Substitutions in an antibody Fv modelled against a DUF1902 domain-containing protein

The surface covered by the binder in this study comprised one helical face of the target, together with neighbouring strands and loops, and it mixed hydrophobic side chains with several acidic ones. The target was a DUF1902 domain-containing protein from a Gammaproteobacteria bacterium, and the sequence used may represent a single domain of it. All structures and effects reported here came from structure prediction, and real binding may differ.

Target sequence: MAVRYEPSILYKNFDITPIIRIFDDGTESAAQYIITDVEGNDIGDPVDSLGDACRLIDSLNEMLELDDISETTFAIANKRSA

Starting Fv: VH: QVQLQESGPGLVKPSETLSLTCTVSGGSLSGDLIFWGWIRQPPGKGLEWIGSINHSGRTLYNPSLKSRVTISVDTSKNQFSLKMNSMTAADTAVYYCARLSLNYDRPTFNIVGASIDYWGQGTLVTVSS VL: QSALTQPPSVSGAPGQRVAISCTGSSANDLEGLDVHWYQQLPRTAPKLLIYGKDQRASGVPDRFSGSQSGTSASLVITGLQPEDEADYFCQSLDRSLKYTVFGTGTKVTVL

Computed backbone of the complex, before any changes:
């Protein structure tokens, strides 16, 4: 079994990459979608639609953006921790 | 498998700063759906979440404690740390480090929870003169 | 942050069924949130027992079950065993989806 990677789609600082599995008999799967951050880390398991990928990214960003006081601390710490 | 171990002093004087480190083995800190947290339990009492950090340094703090808490991460040492200022006798507790995995609802893909799938064994911190 | 409410204690004889409730306040109800459960044996760290409302963690016997409906959650232990004597905590996010909130804890006593 092989995997074909399609061109990535940039969405709100994440890359969404379609993947198609190619079976030994040459048939192809429906596309799944891999989400990666700017450092190349995978975000969860592959999902079954571009819409699902966008929904997960939106939910994660909303969670992280609601940390008002920690945002200032995060900006300073992130420069030194990373 | 992932293992977490707390280290730091077991005795802290009133008004001083607690400093604890958690060392992670059997896995890396990376993952945007993963947070690394501190949880405490006063003797004979319940659990209280102190705060969490992800591998890129984004923090979440318990609002009742955040004025005196700082959590940091050192990915090169596979560690994260807790500092808590102005300790009092009320802060005497077992302190746990932990891994939190964000959960999302499959139909909507909204974040709906964070489960704690790995716990350190805990370290007792006593605040006493 | 208001803790989730649990009964302070429940008890049962070996082989019996016990249930532990977990409820939020009006300001921090559980609607739409996953509730997780932890078992804490004496002098040990807690361990994950049930996640995602009703999913058993690896190695957890099927006599432990979780359920969640509306604004409340429940942990049920059937066929109660002496080794089930422990403290049990529920846990969720708060309504802002940022903060982790534990229940007040329930001591299960095996008679």

The helical part of the site included Asp52, Arg55, Leu56, Ser59, Leu60, Met63 and Leu64. Strands contributed Phe14, Ile35 and Thr36, and loops contributed Asp37, Glu39, Asn41, Asp42, Ile43, Pro46, Val47 and Glu65. Binder residues are marked HC (heavy chain) or LC (light chain) and are numbered sequentially along each chain; residues without a prefix belong to the target. Each mutant was made from, and compared with, the best design up to that point, termed the current lead. The first lead was the starting Fv, which could not be placed on the target with confidence.

(1) HC Ser115Glu, in CDR-H3, was predicted to be tolerated, with no appreciable change from the starting Fv. The original serine had no reliable position relative to the target, and the glutamate formed no persistent contact with it. The added negative charge apparently found no partner, and the substitution was not retained.

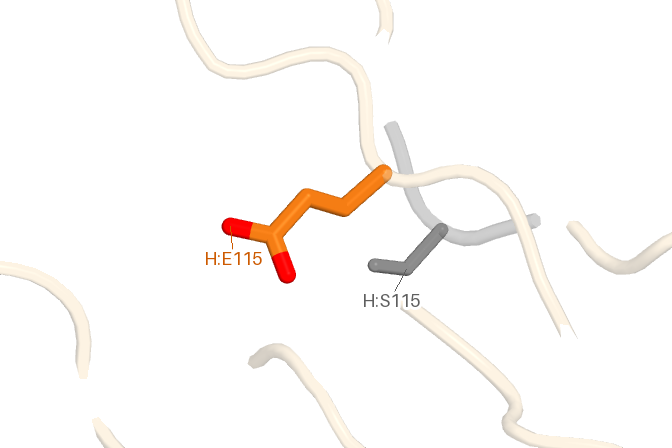
HC Ser115Glu, with no target residue near enough to be drawn; in all close-ups the old side chain is gray, the new one orange and any target residues blue. Here and below, any dashes link polar atoms that lie close in one sampled model; the text counts only contacts that most of the models share.

(2) HC His55Arg, in CDR-H2, left predicted affinity essentially unchanged. Whereas the histidine could not be assigned contacts, the arginine formed a salt bridge with Glu39. A long, positively charged side chain is a natural partner for an acidic loop, but an exposed ion pair competes with water and may contribute little on its own. The starting Fv remained the current lead.

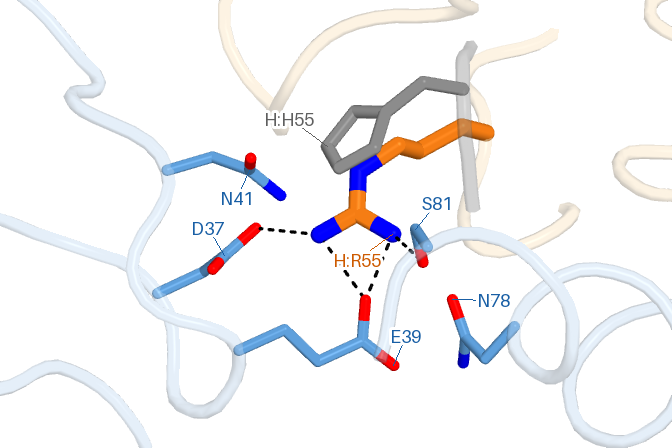
HC His55Arg beside Asp37, Glu39 and Asn41 of the target.

(3) HC Asp32Leu, in CDR-H1, produced a predicted gain. The complex, previously uncertain, now had a defined arrangement in which the leucine lay against Phe14, Ile35, Asp37, Asn41, Asp42 and Ile43, while its backbone was hydrogen-bonded to the backbone of Asp42. This part of the target combines three hydrophobic side chains with two aspartates. An aspartate on the binder would probably be both costly to bury and repelled here, whereas leucine could cover the nonpolar surface without adding charge. The mutant became the current lead.

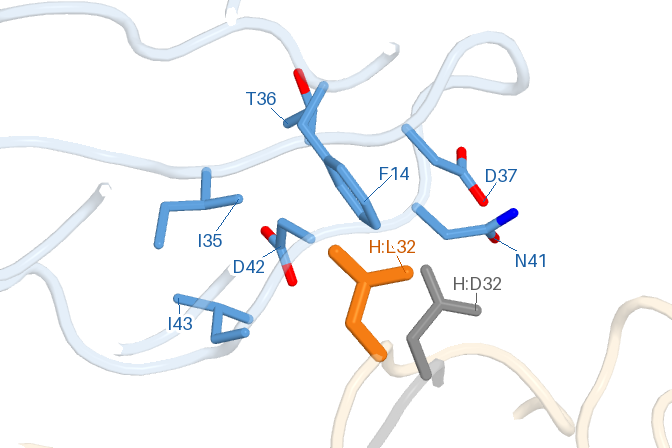
HC Asp32Leu among Phe14, Ile35, Thr36, Asp37, Asn41, Asp42 and Ile43.

(4) HC Leu32Arg was predicted to be damaging. The leucine's contacts, from Phe14 to the backbone of Asp42, gave way to a complex that could no longer be modelled reliably. Although the nearby Asp37 and Asp42 might seem to invite a positive charge, the result suggested that the hydrophobic character of the site mattered more, and that a large guanidinium group fitted it poorly. HC Leu32 was kept.

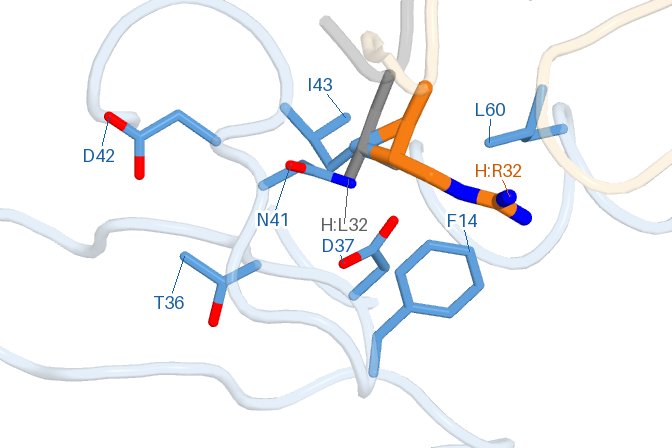
HC Leu32Arg with the surrounding Phe14, Asp37, Asn41, Asp42, Ile43 and Leu60.

(5) With HC Arg58Ser, in CDR-H2, there was neither a clear predicted gain nor a clear loss. The arginine had rested against Leu64, which the much shorter serine only grazed. Because this contact could be reduced at little apparent cost, it was probably peripheral to the interface. The current lead, with its arginine, was unchanged.

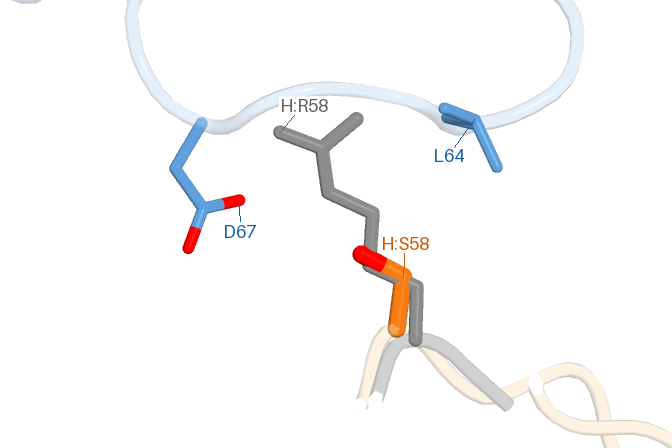
HC Arg58Ser next to Leu64 and Asp67.

(6) Predicted affinity fell with HC Leu32Asn. The asparagine made a hydrogen bond to Asp37 and still touched Asp37 and Ile43, but the contacts with Phe14, Ile35, Asn41 and Asp42 were gone, as was the backbone hydrogen bond. Elsewhere, HC His55 lost contact with Asn41 and HC Ile111 with Leu60. Asparagine is close to leucine in size, so polarity was the likelier difficulty: one new hydrogen bond did not appear to compensate for the lost nonpolar packing. The mutant was set aside.

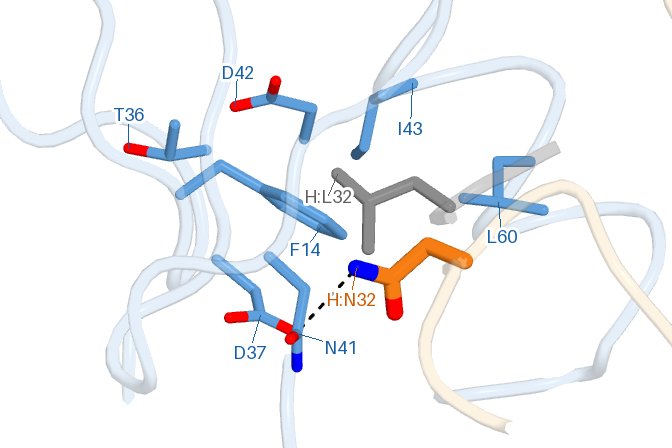
HC Leu32Asn in the region of Phe14, Asp37, Asn41, Asp42 and Ile43.

(7) HC Ile111Tyr, in CDR-H3, resulted in a predicted loss. The isoleucine had fitted against Ser59, Leu60 and Met63 on the target helix, with a hydrogen bond from its backbone to Ser59. Tyrosine preserved that bond but packed only against Met63. New interactions appeared elsewhere, namely hydrogen bonds from HC Ser30 to Asn41 and from the HC Phe109 backbone to Ser59, and a contact between HC Tyr104 and Ser59, yet they did not offset the change. The long, flat ring probably matched this part of the helix less well than the compact branched chain, and isoleucine was retained.

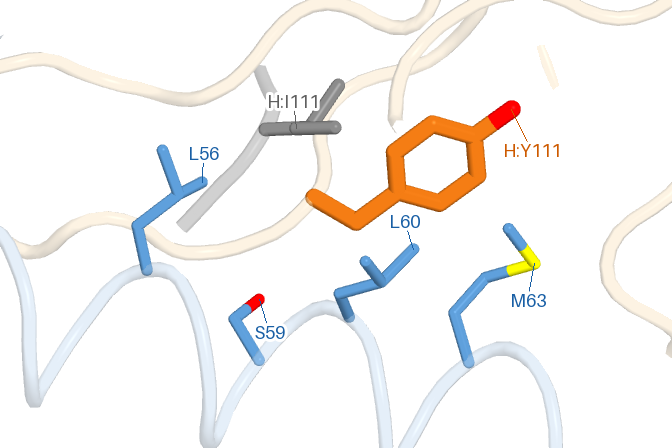
HC Ile111Tyr against Leu56, Ser59, Leu60 and Met63.

(8) A large predicted loss followed HC Leu102Lys, also in CDR-H3. The leucine had been in contact with Met63 alone, but with lysine the Fv had no dependable placement on the target. A charged amino group would be poorly solvated against methionine, and it may also have disturbed the packing of the CDR loop itself. A residue with a single target partner could thus still be highly sensitive to change. The substitution was rejected.

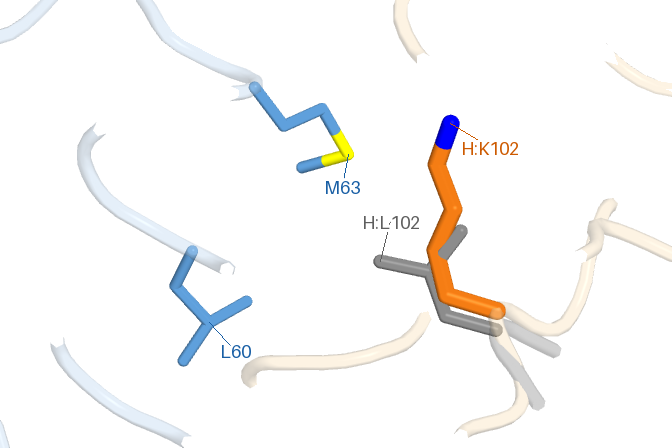
HC Leu102Lys near Leu60 and Met63.

(9) HC Tyr104Pro was predicted to be severely damaging. In the current lead, this CDR-H3 tyrosine lay against Leu56, whereas the mutant yielded no trustworthy binding arrangement. Proline removed the aromatic surface, and it also restricts the backbone and lacks an amide hydrogen. Either lost packing or an altered loop conformation could therefore have been responsible, and this mutant did not distinguish between them. HC Tyr104 stayed in place.

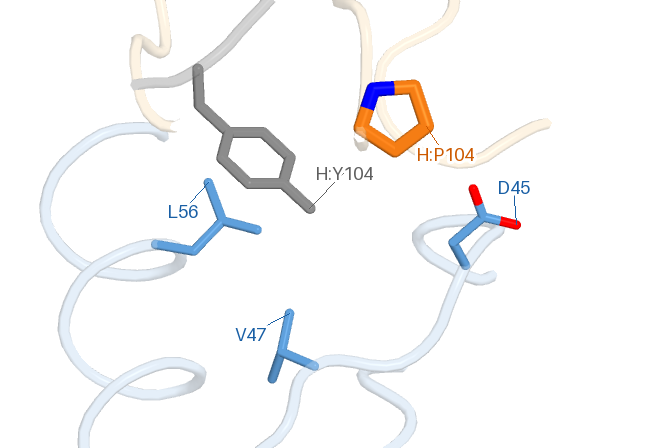
HC Tyr104Pro, with the mutant laid onto the earlier design's pose, beside Asp45, Val47 and Leu56.

(10) HC Ser30Thr, in CDR-H1, was predicted to be tolerated, giving much the same result as the current lead. The serine had made only marginal contact with Asn41, and the threonine, with its additional methyl group, sat more fully against it. This small increase in contact with a polar loop residue seemed to be worth little, and it was not carried forward.

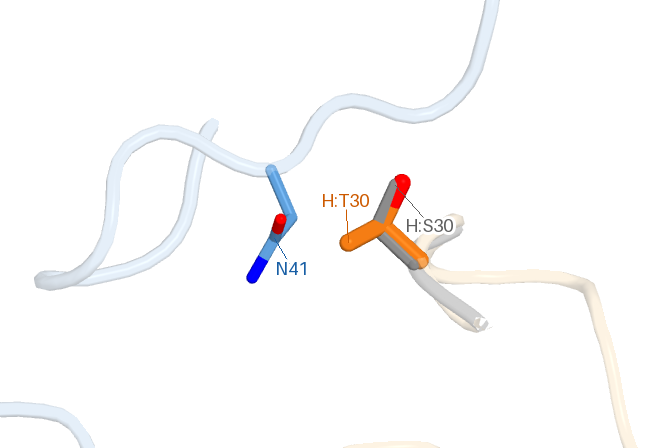
HC Ser30Thr beside Asn41, with the old binder laid onto the new pose.

(11) HC Leu32Lys lowered predicted affinity. As with arginine, the leucine's extensive contacts were replaced by an uncertain placement of the whole Fv. Lysine is slimmer than arginine and has a partly aliphatic chain, but that did not suffice. Since acidic, basic and neutral polar residues had all fared worse than leucine, the simplest interpretation was that the site around Phe14, Ile35 and Ile43 favored a nonpolar occupant. The leucine was again retained.

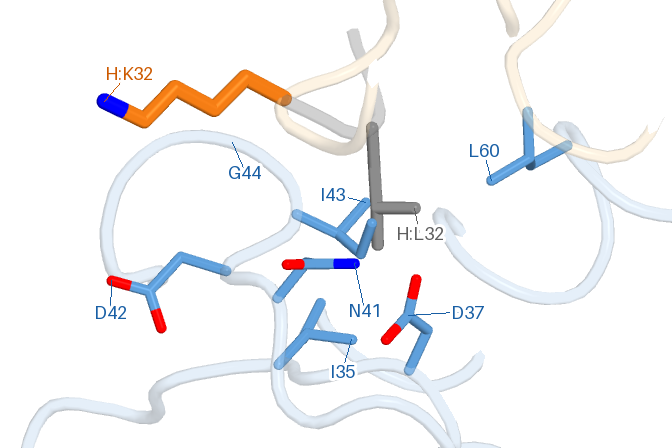
HC Leu32Lys with Ile35, Asp37, Asn41, Asp42, Ile43 and Leu60.

(12) The charge reversal LC Lys53Glu, in CDR-L2, was neutral for predicted affinity. Neither the lysine nor the glutamate maintained any contact with the target. The position presumably lay too far from the interface for the sign of its charge to matter, and the current lead stood.

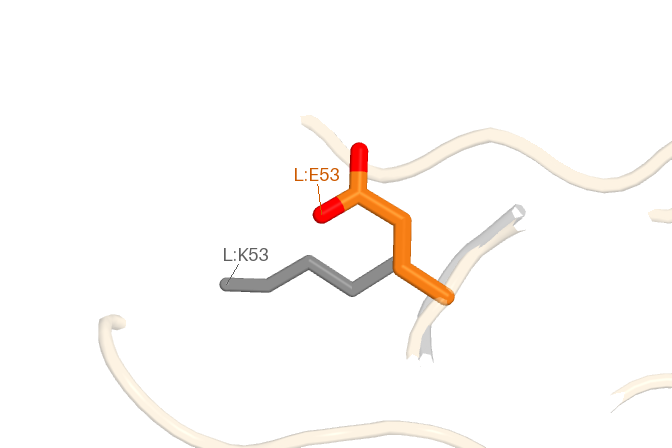
LC Lys53Glu, with no target residue close enough to be shown.

(13) HC Phe109Met, in CDR-H3, was predicted to be advantageous. Both residues contacted Val47, Asp52, Arg55 and Leu56, so the identity of the partners did not explain the gain. One possibility was that the flexible methionine adapted better than a rigid ring to a surface formed by two aliphatic and two charged residues. The mutant, carrying HC Asp32Leu+Phe109Met, became the current lead.

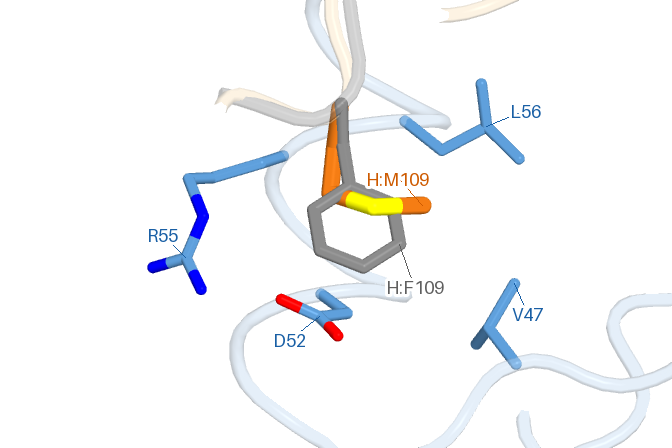
HC Phe109Met against Val47, Asp52, Arg55 and Leu56.

(14) Predicted affinity rose with HC Leu60Phe, in CDR-H2. The leucine had scarcely reached Met63, whereas the phenylalanine lay against both Met63 and Leu64. In addition, HC Ser30 came into closer contact with Asn41, and HC Leu33 gained a contact with the target's Leu60. The larger ring probably covered hydrophobic surface at the end of the helix that the leucine had left exposed, and it may have helped to seat CDR-H1. This substitution was added to the current lead.

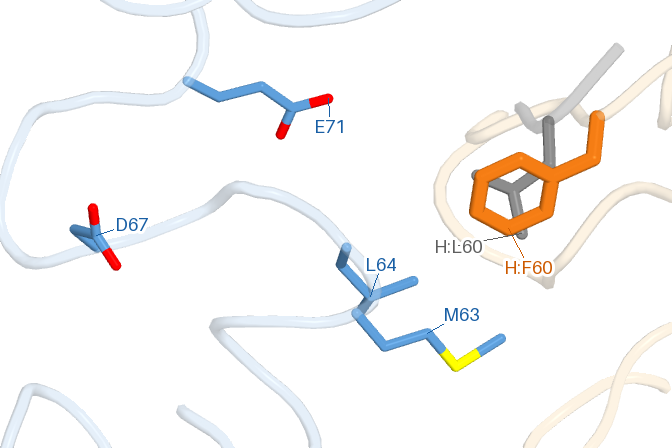
HC Leu60Phe beside Met63, Leu64, Asp67 and Glu71.

(15) HC Ile111Val, which removed a single carbon, gave a predicted loss. The backbone hydrogen bond to Ser59 survived, but the packing against Ser59, Leu60 and Met63 did not, and a new salt bridge between HC Arg106 and Asp48 failed to make up the difference. Taken with the tyrosine mutant, this pointed to a narrow requirement for size and shape, with valine apparently too short to reach the helix. Isoleucine was kept.

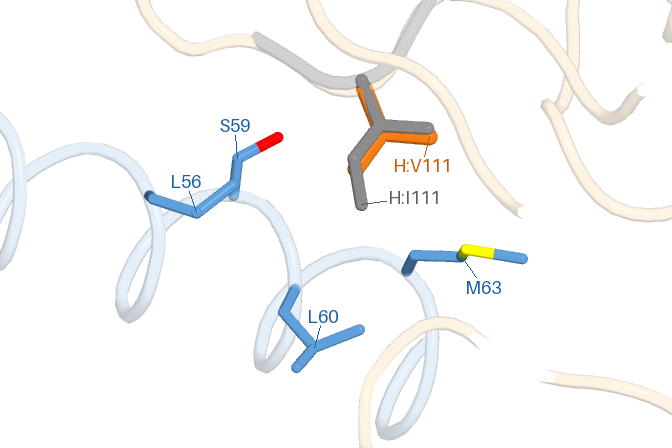
HC Ile111Val facing Leu56, Ser59, Leu60 and Met63.

(16) HC Phe35Val, in CDR-H1, was predicted to be damaging. The phenylalanine had covered Met63 and Leu64, while the valine made no lasting contact with the target. The contacts of HC Ser30 with Asn41 and of HC Leu32 with Thr36 were also lost. Hydrophobicity alone was apparently insufficient, and the reach of the ring seemed to support the rest of the loop. The mutant was not taken forward.

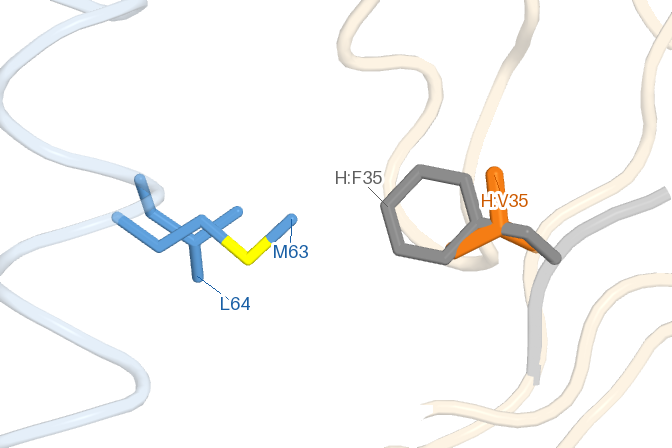
HC Phe35Val opposite Met63 and Leu64.

(17) Predicted affinity fell when HC Met109Phe restored the original residue, now in the presence of HC Phe60. The partners were once more Val47, Asp52, Arg55 and Leu56 for either side chain, although HC Ile111 lost its contact with Leu60. The ring may have shifted CDR-H3 slightly in this background, but the contacts offered only a partial explanation. Methionine had now been favored in both backgrounds and was retained.

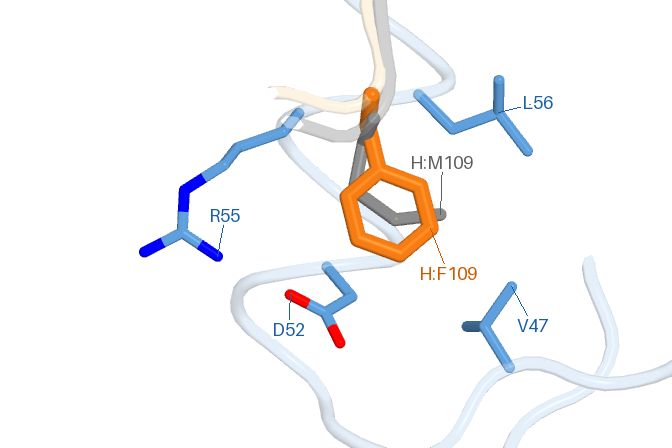
HC Met109Phe with Val47, Asp52, Arg55 and Leu56.

The best design overall was mutant 14, HC Asp32Leu+Leu60Phe+Phe109Met. It showed a large predicted gain over the starting Fv, although its interface was modelled with only moderate confidence.

Final Fv: VH: QVQLQESGPGLVKPSETLSLTCTVSGGSLSGLLIFWGWIRQPPGKGLEWIGSINHSGRTFYNPSLKSRVTISVDTSKNQFSLKMNSMTAADTAVYYCARLSLNYDRPTMNIVGASIDYWGQGTLVTVSS VL: QSALTQPPSVSGAPGQRVAISCTGSSANDLEGLDVHWYQQLPRTAPKLLIYGKDQRASGVPDRFSGSQSGTSASLVITGLQPEDEADYFCQSLDRSLKYTVFGTGTKVTVL

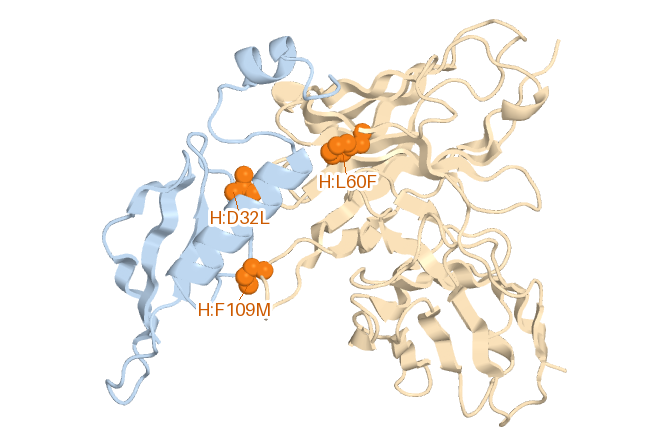
The whole final complex, with the target in pale blue, the binder in pale orange and the side chains that differ from the start as orange spheres.

Taken together, the predictions favored nonpolar heavy-chain side chains of well-matched size on two adjoining parts of the target. At the site formed by Phe14, Ile35 and Ile43, they favored leucine at HC 32, with its backbone bonded to Asp42. Along the helix, they favored tyrosine at HC 104 and a flexible methionine at HC 109 beside Leu56, isoleucine at HC 111 against Ser59, Leu60 and Met63, leucine at HC 102 against Met63, and phenylalanines at HC 35 and HC 60 over Met63 and Leu64. HC Leu33, which touched both Ile43 and Leu60, and LC Lys98, which formed a salt bridge with Glu65, were never varied, so their importance remained unknown. The substitutions tried at HC 30, 55, 58 and 115 and at LC 53 made little difference.

The predictions argued against charged or polar residues at HC 32, despite the neighbouring aspartates, and most strongly against lysine at HC 102 and proline at HC 104. They also disfavored shortening HC 35 or HC 111 to valine, and placing an aromatic ring at HC 109 or HC 111. Wherever a new hydrogen bond or salt bridge came at the expense of hydrophobic packing, the predictions favored keeping the packing.